Tuning a nanobody against a stress-response A/B barrel protein

The target is a stress-response A/B barrel domain-containing protein from Umbelopsis, possibly just one domain of it. The site is mostly helical, with a little strand and loop at its edges. Every structure and binding effect here is a computational prediction, not a measurement.

Target sequence: MTVVHVVLVKFKAEVGEAMKQELCNKVVSLKDVIPGIIKASAGKNFSDRSKGFEWGWVFEHTSKKDLDDYAVHPAHQEFVKLLGNYRTDILAFDYEI

Starting nanobody: QVQLVESGGGSVQAGGSLRLSCAASGSLDNLLIEGWYRQAPGKQRELVAAIWNGIVKVYADFVKGRFTISRDNAKNTVYLQMNSLKPEDTAVYYCKAILYIPGIPGGSDDYWGQGTQVTVSS

Predicted complex (target, then binder):
Amino acid sequence: MTVVHVVLVKFKAEVGEAMKQELCNKVVSLKDVIPGIIKASAGKNFSDRSKGFEWGWVFEHTSKKDLDDYAVHPAHQEFVKLLGNYRTDILAFDYEI
Amino acid sequence: QVQLVESGGGSVQAGGSLRLSCAASGSLDNLLIEGWYRQAPGKQRELVAAIWNGIVKVYADFVKGRFTISRDNAKNTVYLQMNSLKPEDTAVYYCKAILYIPGIPGGSDDYWGQGTQVTVSS
């Protein structure tokens, strides 16, 4: 079963658009180096029902195991550490298709 | 136009060593040399090694400690040191870079080198 991994973030007030876009570029680039990622995309919210979440990304993984392996992968862990310098809140939502 | 230039390929006996280099022939701030892929005849191109975000080294399972990827920031050059080469390492090795386009979150173009032949004889 394909897994869809949805992540939404809020950023610190002082974080500019260029950095937010750079973080999106970095997270999407994980698909090149972490196995089991079918698709990855990121973008800026344009709706008014987001409860303050500004940006997010969506990954498709080949299985729950591949999502678990993604979570502990060194490249992902380095991304999470980097993101932590800029974000104030994060929400993850996972489902099977 | 940006080009990736690979060098260091060639023929060696099993157990030998080669060092591959990849450099960009242009100046683009948004270009990141990611690493190396290989393709043997009749097979799909596969990841060999990468440096994610210039920091995290990632290796394919078949490398088993034999190859080392590194980067020289001053030269904007990525290297692949290949030791203990085996006949099954015979392939064309390609350098890959990613060009990130400002204003398009997560959008990128892949840039590939022309490839360098590595041949390992038994």

Numbering runs sequentially along each chain rather than following an antibody scheme. Initially, binder W52 in CDR2 lies against target K26, L30, V33, A75, E78 and F79 and hydrogen-bonds to S29. CDR3 meets the target around Q21 and N25, while binder E34, K96 and D110 sit near target D32. All swaps are in the binder, and each mutant is built on and compared with the best design so far, called the reference.

1. The E34S, W52V, V58R, P105N mutant shows much poorer predicted binding. No reliable pose emerges, so the explanation is inference. Valine is probably too small to cover the broad patch under the tryptophan, and arginine brings charge beside hydrophobic target V33. Any benefit from removing the acid near target D32 is hidden.

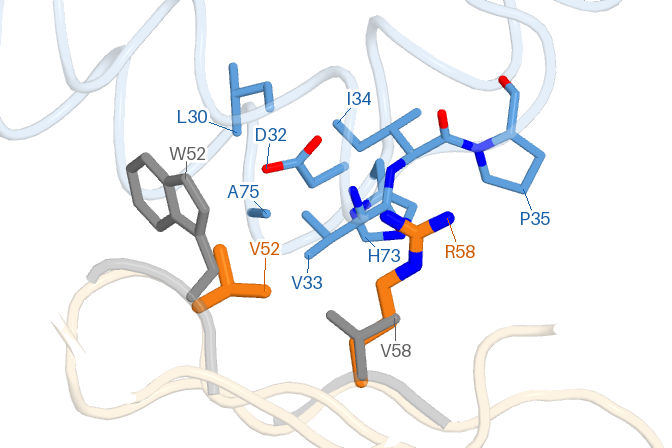
W52V and V58R overlaid on the earlier pose near target L30, V33 and H73, with old side chains gray, new ones orange and target residues blue. Here and below, any dashes link polar atoms that lie close in one sampled model; the text follows the consensus of the predictions, so the two can differ.

2. With N53W, V56Y, I98R and I104E, the binder is predicted to be a far weaker hit than the reference. Its placement is uncertain. In CDR2, large rings replace an asparagine that hydrogen-bonds to target K26 and a valine resting on target P74, A75 and E78, so crowding is plausible. The new CDR3 charges fall where the original isoleucines only graze the target.

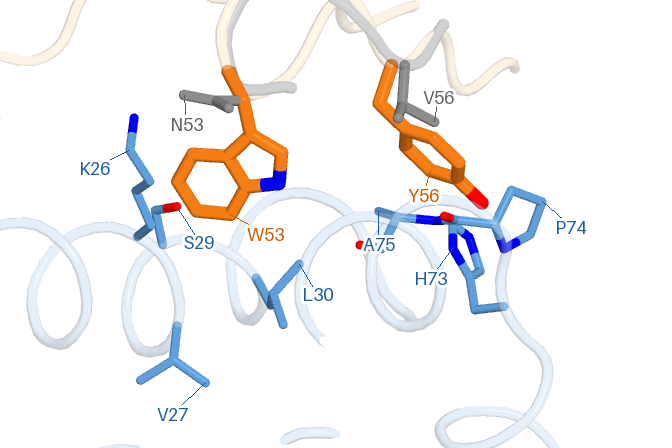
N53W and V56Y overlaid on the earlier pose near target K26, P74 and A75.

3. For N53W, I98A, G103I and G106N, the predicted binding outlook is strongly negative. There is again no trustworthy pose, which makes the recurring N53W a suspect. But losing two CDR3 glycines could also restrict the loop, and binder G106 normally uses its backbone to hydrogen-bond to target N25.

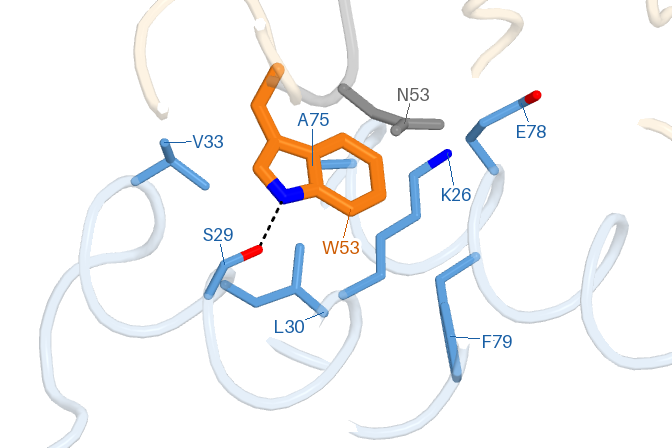
N53W with target K26, S29, L30 and F79.

4. Together, E34G, V56M, V58N and G106Q likely disfavor complex formation by a wide margin. The model finds no convincing arrangement. Both CDR2 valines give up their compact, branched shape against the target, and the glycine beside target N25 gains a side chain. Any of these could disturb the fit.

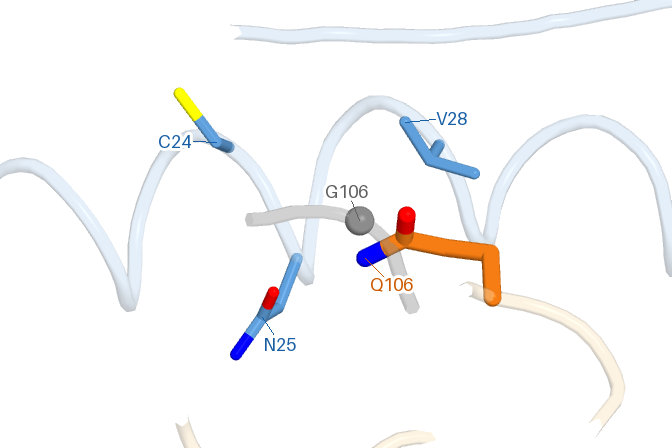
G106Q overlaid on the earlier pose near target C24, N25 and V28.

5. For the V58I, I101L, S108Q mutant, predicted affinity improves greatly, and it becomes the reference. Binder I58 keeps the valine's contacts with target V33 and H73 while offering slightly more hydrophobic surface. In CDR3, Q108 hydrogen-bonds to target D32, where serine had no stable contact, and L101 brushes target N25. An amide suits an exposed carboxylate, but the three swaps share the credit.

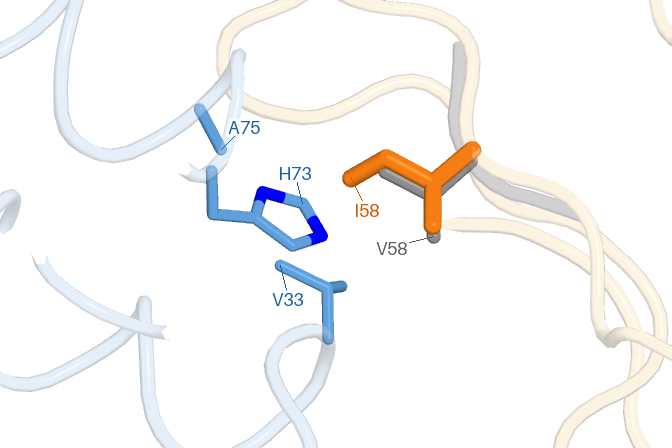
V58I with target V33, H73 and A75.

6. The I33V, I98S, P102I, D109I mutant shows better predicted binding and takes over as the reference. The proline at 102 only skims target Q21, whereas isoleucine makes backbone hydrogen bonds to Q21 and N25 and settles against N25, V28 and A42. Replacing proline frees a backbone NH, which may help explain this. Binder V33 in CDR1 now meets target V33, while binder S98 and I109 make no lasting contact. Binder Y100 also gains hydrogen bonds to target N25 and D32, although some contacts, including binder P105 on target W55, disappear.

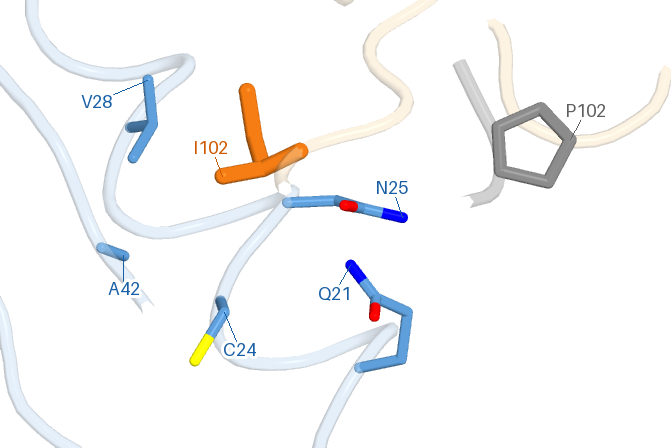
P102I near target Q21, N25, V28 and A42, with the old binder overlaid on the new pose.

7. With L32D, N53Y, I58N and L101E, the binder comes out as a far weaker predicted hit. The CDR1 leucine lies across target N25, K26 and S29, but the aspartate scarcely reaches S29. Tyrosine at 53 still touches target K26 but loses the hydrogen bond. Binder N58 adds hydrogen bonds to target H73 and the V33 backbone, evidently without making up for the rest. Extra acids may also sit badly near this site.

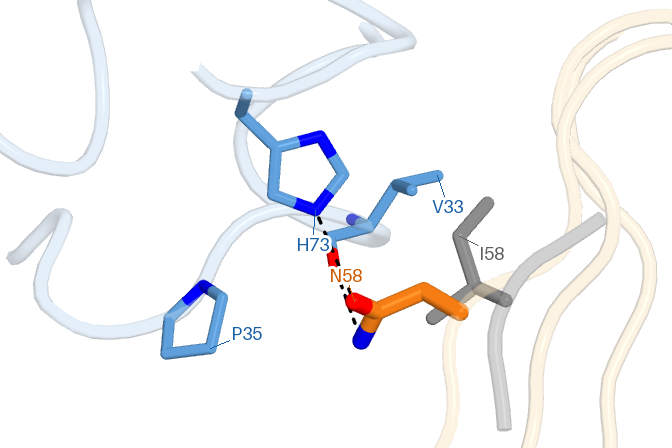
I58N with target V33, P35 and H73.

8. The computed binding outlook for I58T, Y100V and G103A is strongly negative. The CDR3 tyrosine spans target N25, S29 and D32, while valine only touches N25 and makes neither of its hydrogen bonds. Binder I102 loses its backbone bond to target N25 too, suggesting that these loop positions support each other. Binder T58 gains a bond to target H73, and A103 stays off the target.

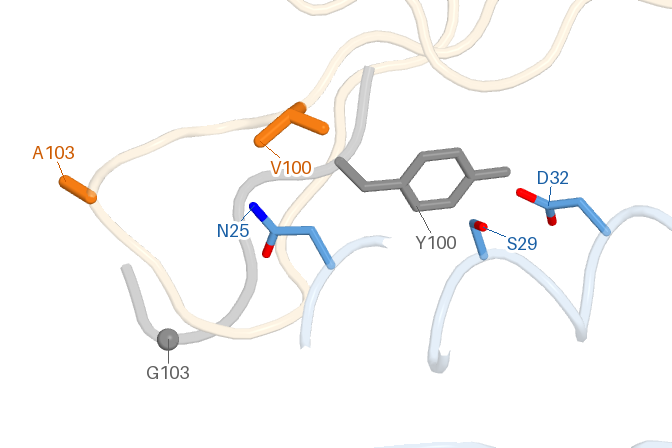
Y100V and G103A with target N25, S29 and D32.

9. I55K, V56R, I58L and I102M likely disfavor complex formation heavily. No dependable pose is found. Positive charges near target E78 might look attractive, but arginine at 56 replaces a small side chain packed on target P74 and A75. Methionine at 102 may also fit the V28 and A42 patch less neatly than isoleucine.

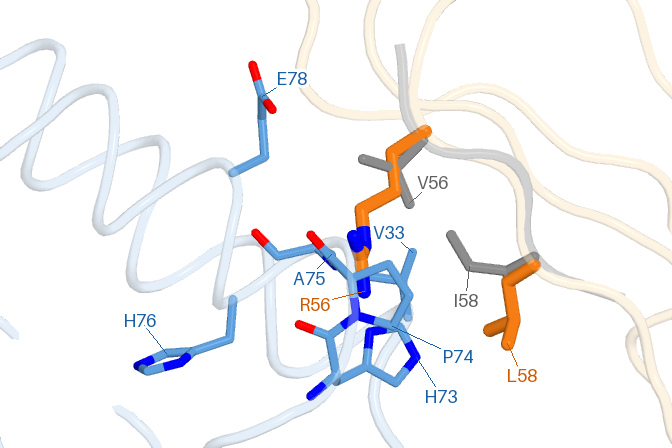
V56R and I58L overlaid on the earlier pose near target V33, P74, A75 and E78.

10. For the V33I, I58V, I102V, Q108S mutant, predicted affinity holds roughly steady, and the reference stays. Binder V102 keeps the backbone bonds to target Q21 and N25 and touches C24 in place of V28. The other swaps restore starting residues, with binder I33 and V58 both contacting target V33. Serine at 108 drops the glutamine's bonds to target K31 and D32, so those look dispensable, unless another swap compensates.

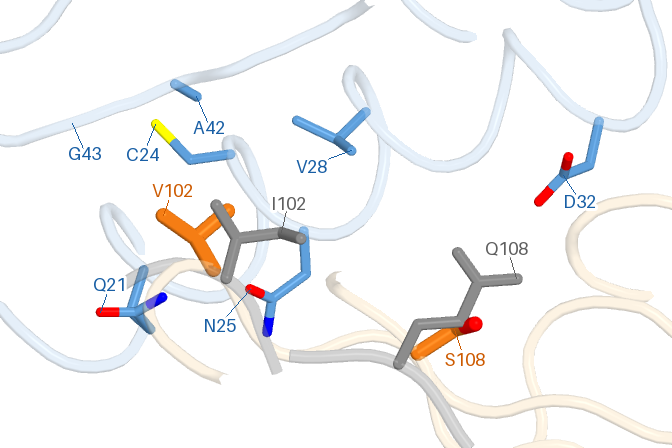
I102V and Q108S with target Q21, C24, N25, D32 and A42.

11. The L32V, Y100S, I102S, Q108H mutant shows much poorer predicted binding. Serine at 102 loses all stable contact, and serine at 100 reaches only target N25. Binder V32 also falls short of that residue. Binder H108 finds new contacts with target N25, V28 and S29, but these apparently cannot replace what the larger side chains supply.

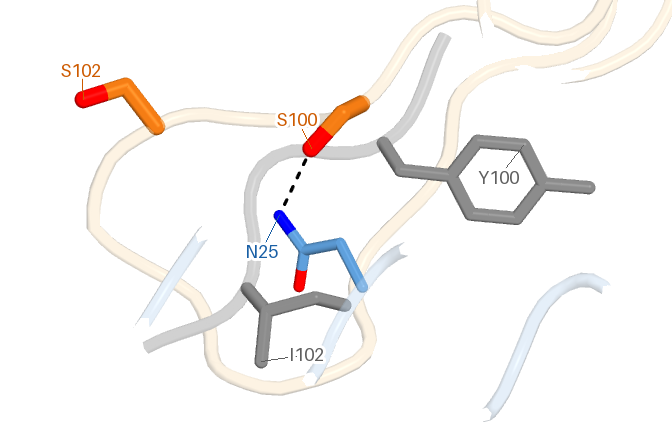
I102S and Y100S near target N25, with the old binder overlaid on the new pose.

12. With I55D, I58L and Y100F, the binder is a far weaker hit in the prediction. Phenylalanine lacks the hydroxyl that can bond to target D32, and it sits against target E22 and N25 instead. Binder I102 loses both backbone bonds, so a ring alone may not hold the loop in place. The other swaps cloud this reading: binder D55 drops the light contact with target E78, possibly through repulsion, while L58 adds contact with target H73 and A75.

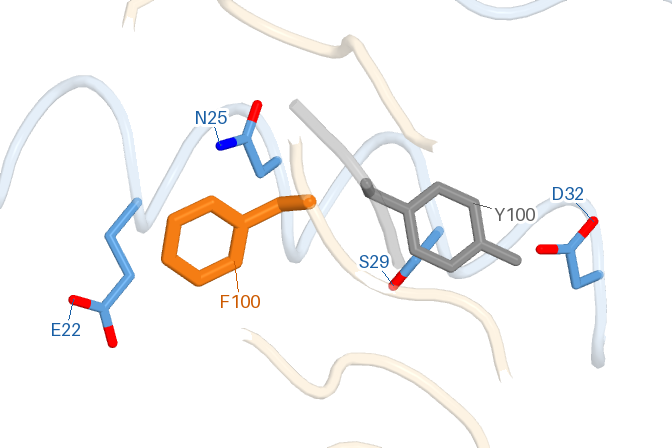
Y100F with target E22, N25, S29 and D32.

13. For W52H, N53Q, Y100N and I102T, the modelled binding outlook is strongly negative. The pose shifts. Histidine keeps the hydrogen bond to target S29 but no longer reaches F79, and binder Q53 preserves the bond to target K26. In CDR3, N100 contacts only target N25 and T102 just grazes target Q21. Threonine is shaped like the tolerated valine, hinting that position 102 needs hydrophobicity, though the neighboring change could be responsible.

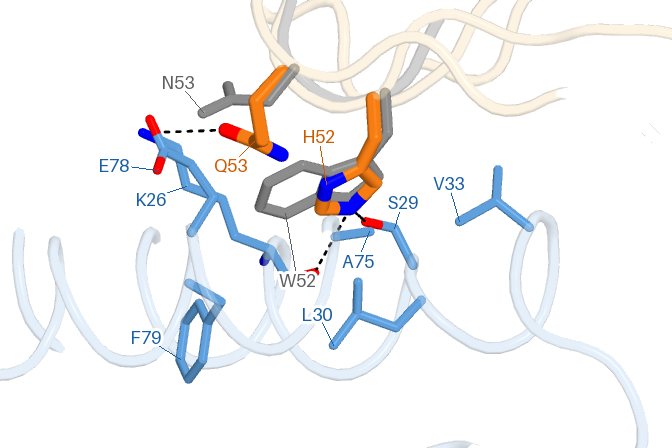
W52H and N53Q with target K26, S29, L30 and F79.

14. V56I, I58R and Y100K likely disfavor complex formation strongly. Binder I56 keeps the valine's contacts, and R58 extends to target P35. Lysine at 100 forms a salt bridge with target E22 but abandons S29 and D32. The pose moves and binder I102 loses its bond to target Q21, so the new charge pair appears a poor trade.

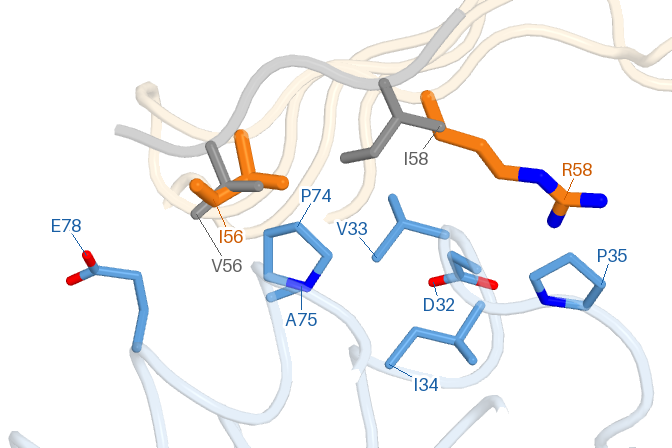
V56I and I58R with target V33, P35, P74 and A75.

15. For the V33L, I55P, V56M mutant, predicted affinity declines sharply. Binder L33 only skims target V33, P55 loses a faint contact with target E78, and M56 touches the same residues as valine. These modest changes do not explain so large a drop, although proline could be straining CDR2.

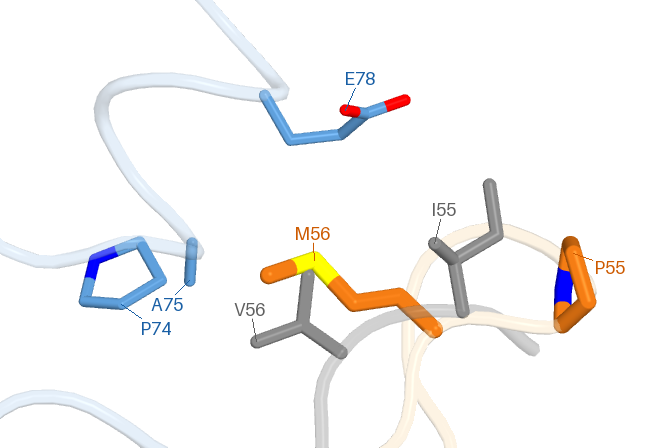
V56M and I55P with target P74, A75 and E78.

16. The N53S, V56A, L101F mutant shows poorer predicted binding. Serine keeps the hydrogen bond to target K26, but alanine retains only target A75, giving up P74 and E78. Binder F101 hardly engages the target, while its neighbor Y100 loses its hydrogen bonds to target N25 and D32. Either loop could account for the decline.

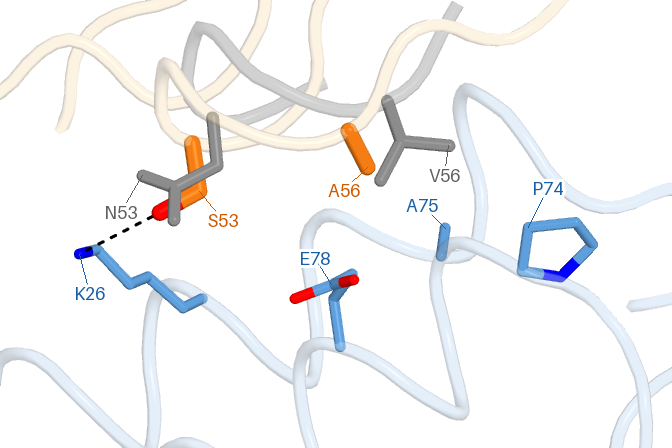
V56A and N53S with target K26, P74, A75 and E78.

17. With V33T, A50L, I55L and L101F, the binder is predicted to be a much weaker hit. Polar threonine keeps little of the contact with target V33, although binder L50 now presses on that residue and L55 on target E78. Binder Y100 loses the same bonds as in the previous mutant. Since both carry L101F, the ring may be displacing the tyrosine.

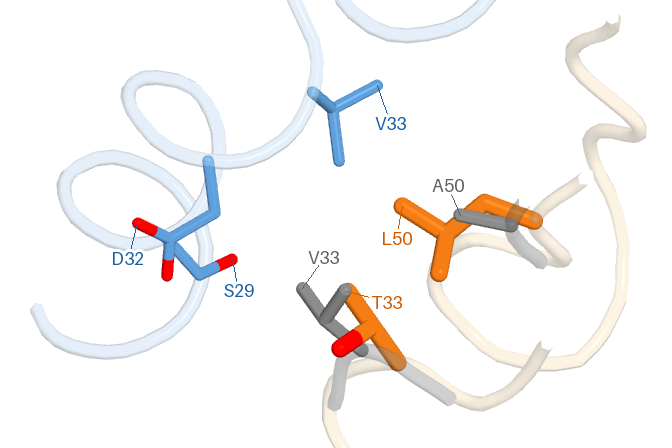
V33T and A50L with target S29, D32 and V33.

18. The computed binding outlook for N30G, L31V and I102V is positive, and this mutant becomes the reference. Binder V102 keeps the isoleucine's backbone bonds and packing and adds target C24, while binder L101 now rests on target Q21. Valine may seat the loop more snugly. The CDR1 swaps make no steady contact but could matter through loop shape, and the earlier mutant with I102V only tied.

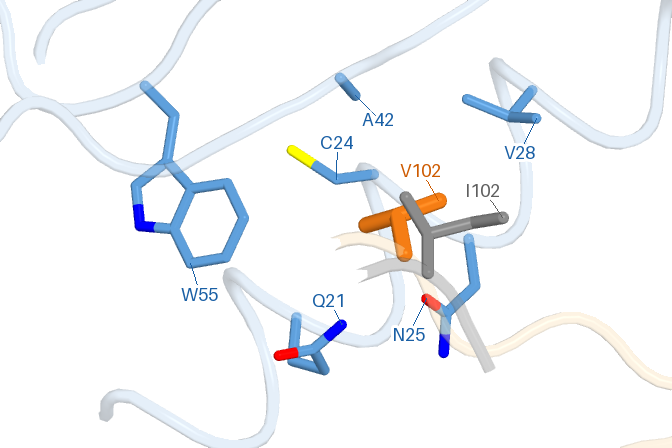
I102V with target Q21, C24, N25, V28 and A42.

19. L32K, I58R and Y100S likely disfavor complex formation severely. No credible pose remains. Lysine replaces a leucine lying beside positively charged target K26, arginine again lands by target V33, and serine removes the ring that reaches target D32. All three are plausible contributors.

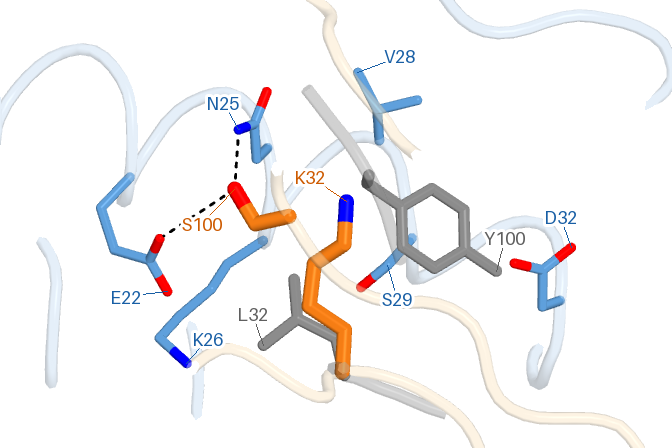
Y100S and L32K with target N25, K26, S29 and D32.

The best design overall is mutant 18, with a confidently modelled interface and far better predicted binding than the start. It carries N30G, L31V, I33V, V58I, I98S, I101L, P102V, S108Q and D109I.

Final sequence: QVQLVESGGGSVQAGGSLRLSCAASGSLDGVLVEGWYRQAPGKQRELVAAIWNGIVKIYADFVKGRFTISRDNAKNTVYLQMNSLKPEDTAVYYCKASLYLVGIPGGQIDYWGQGTQVTVSS

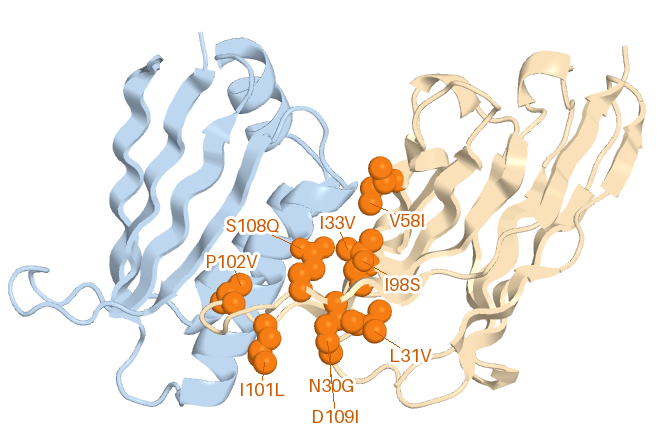
The final complex, with the target pale blue, the binder pale orange and side chains that differ from the start as orange spheres.

So what does this target want? Since the swaps come in groups, single-position preferences are inferences. In CDR3, the predictions favor tyrosine at 100, bridging target N25 and D32, and valine or isoleucine at 102, covering the patch around target A42 while its backbone bonds to Q21 and N25. Leucine fits between them, and glutamine at 108 seems optional.

In the other loops, they favor binder W52 across the helical surface, N53 bonding to target K26, V56 on target P74 and A75, and L32 along target N25 to S29. Valine or isoleucine at binder positions 33 and 58 suits target V33.

The predictions argue against replacing binder W52 or Y100, putting large rings at 53 or 101, and making 32, 58 or 102 polar or charged. New hydrogen bonds and salt bridges do not appear to compensate for disturbing that fit.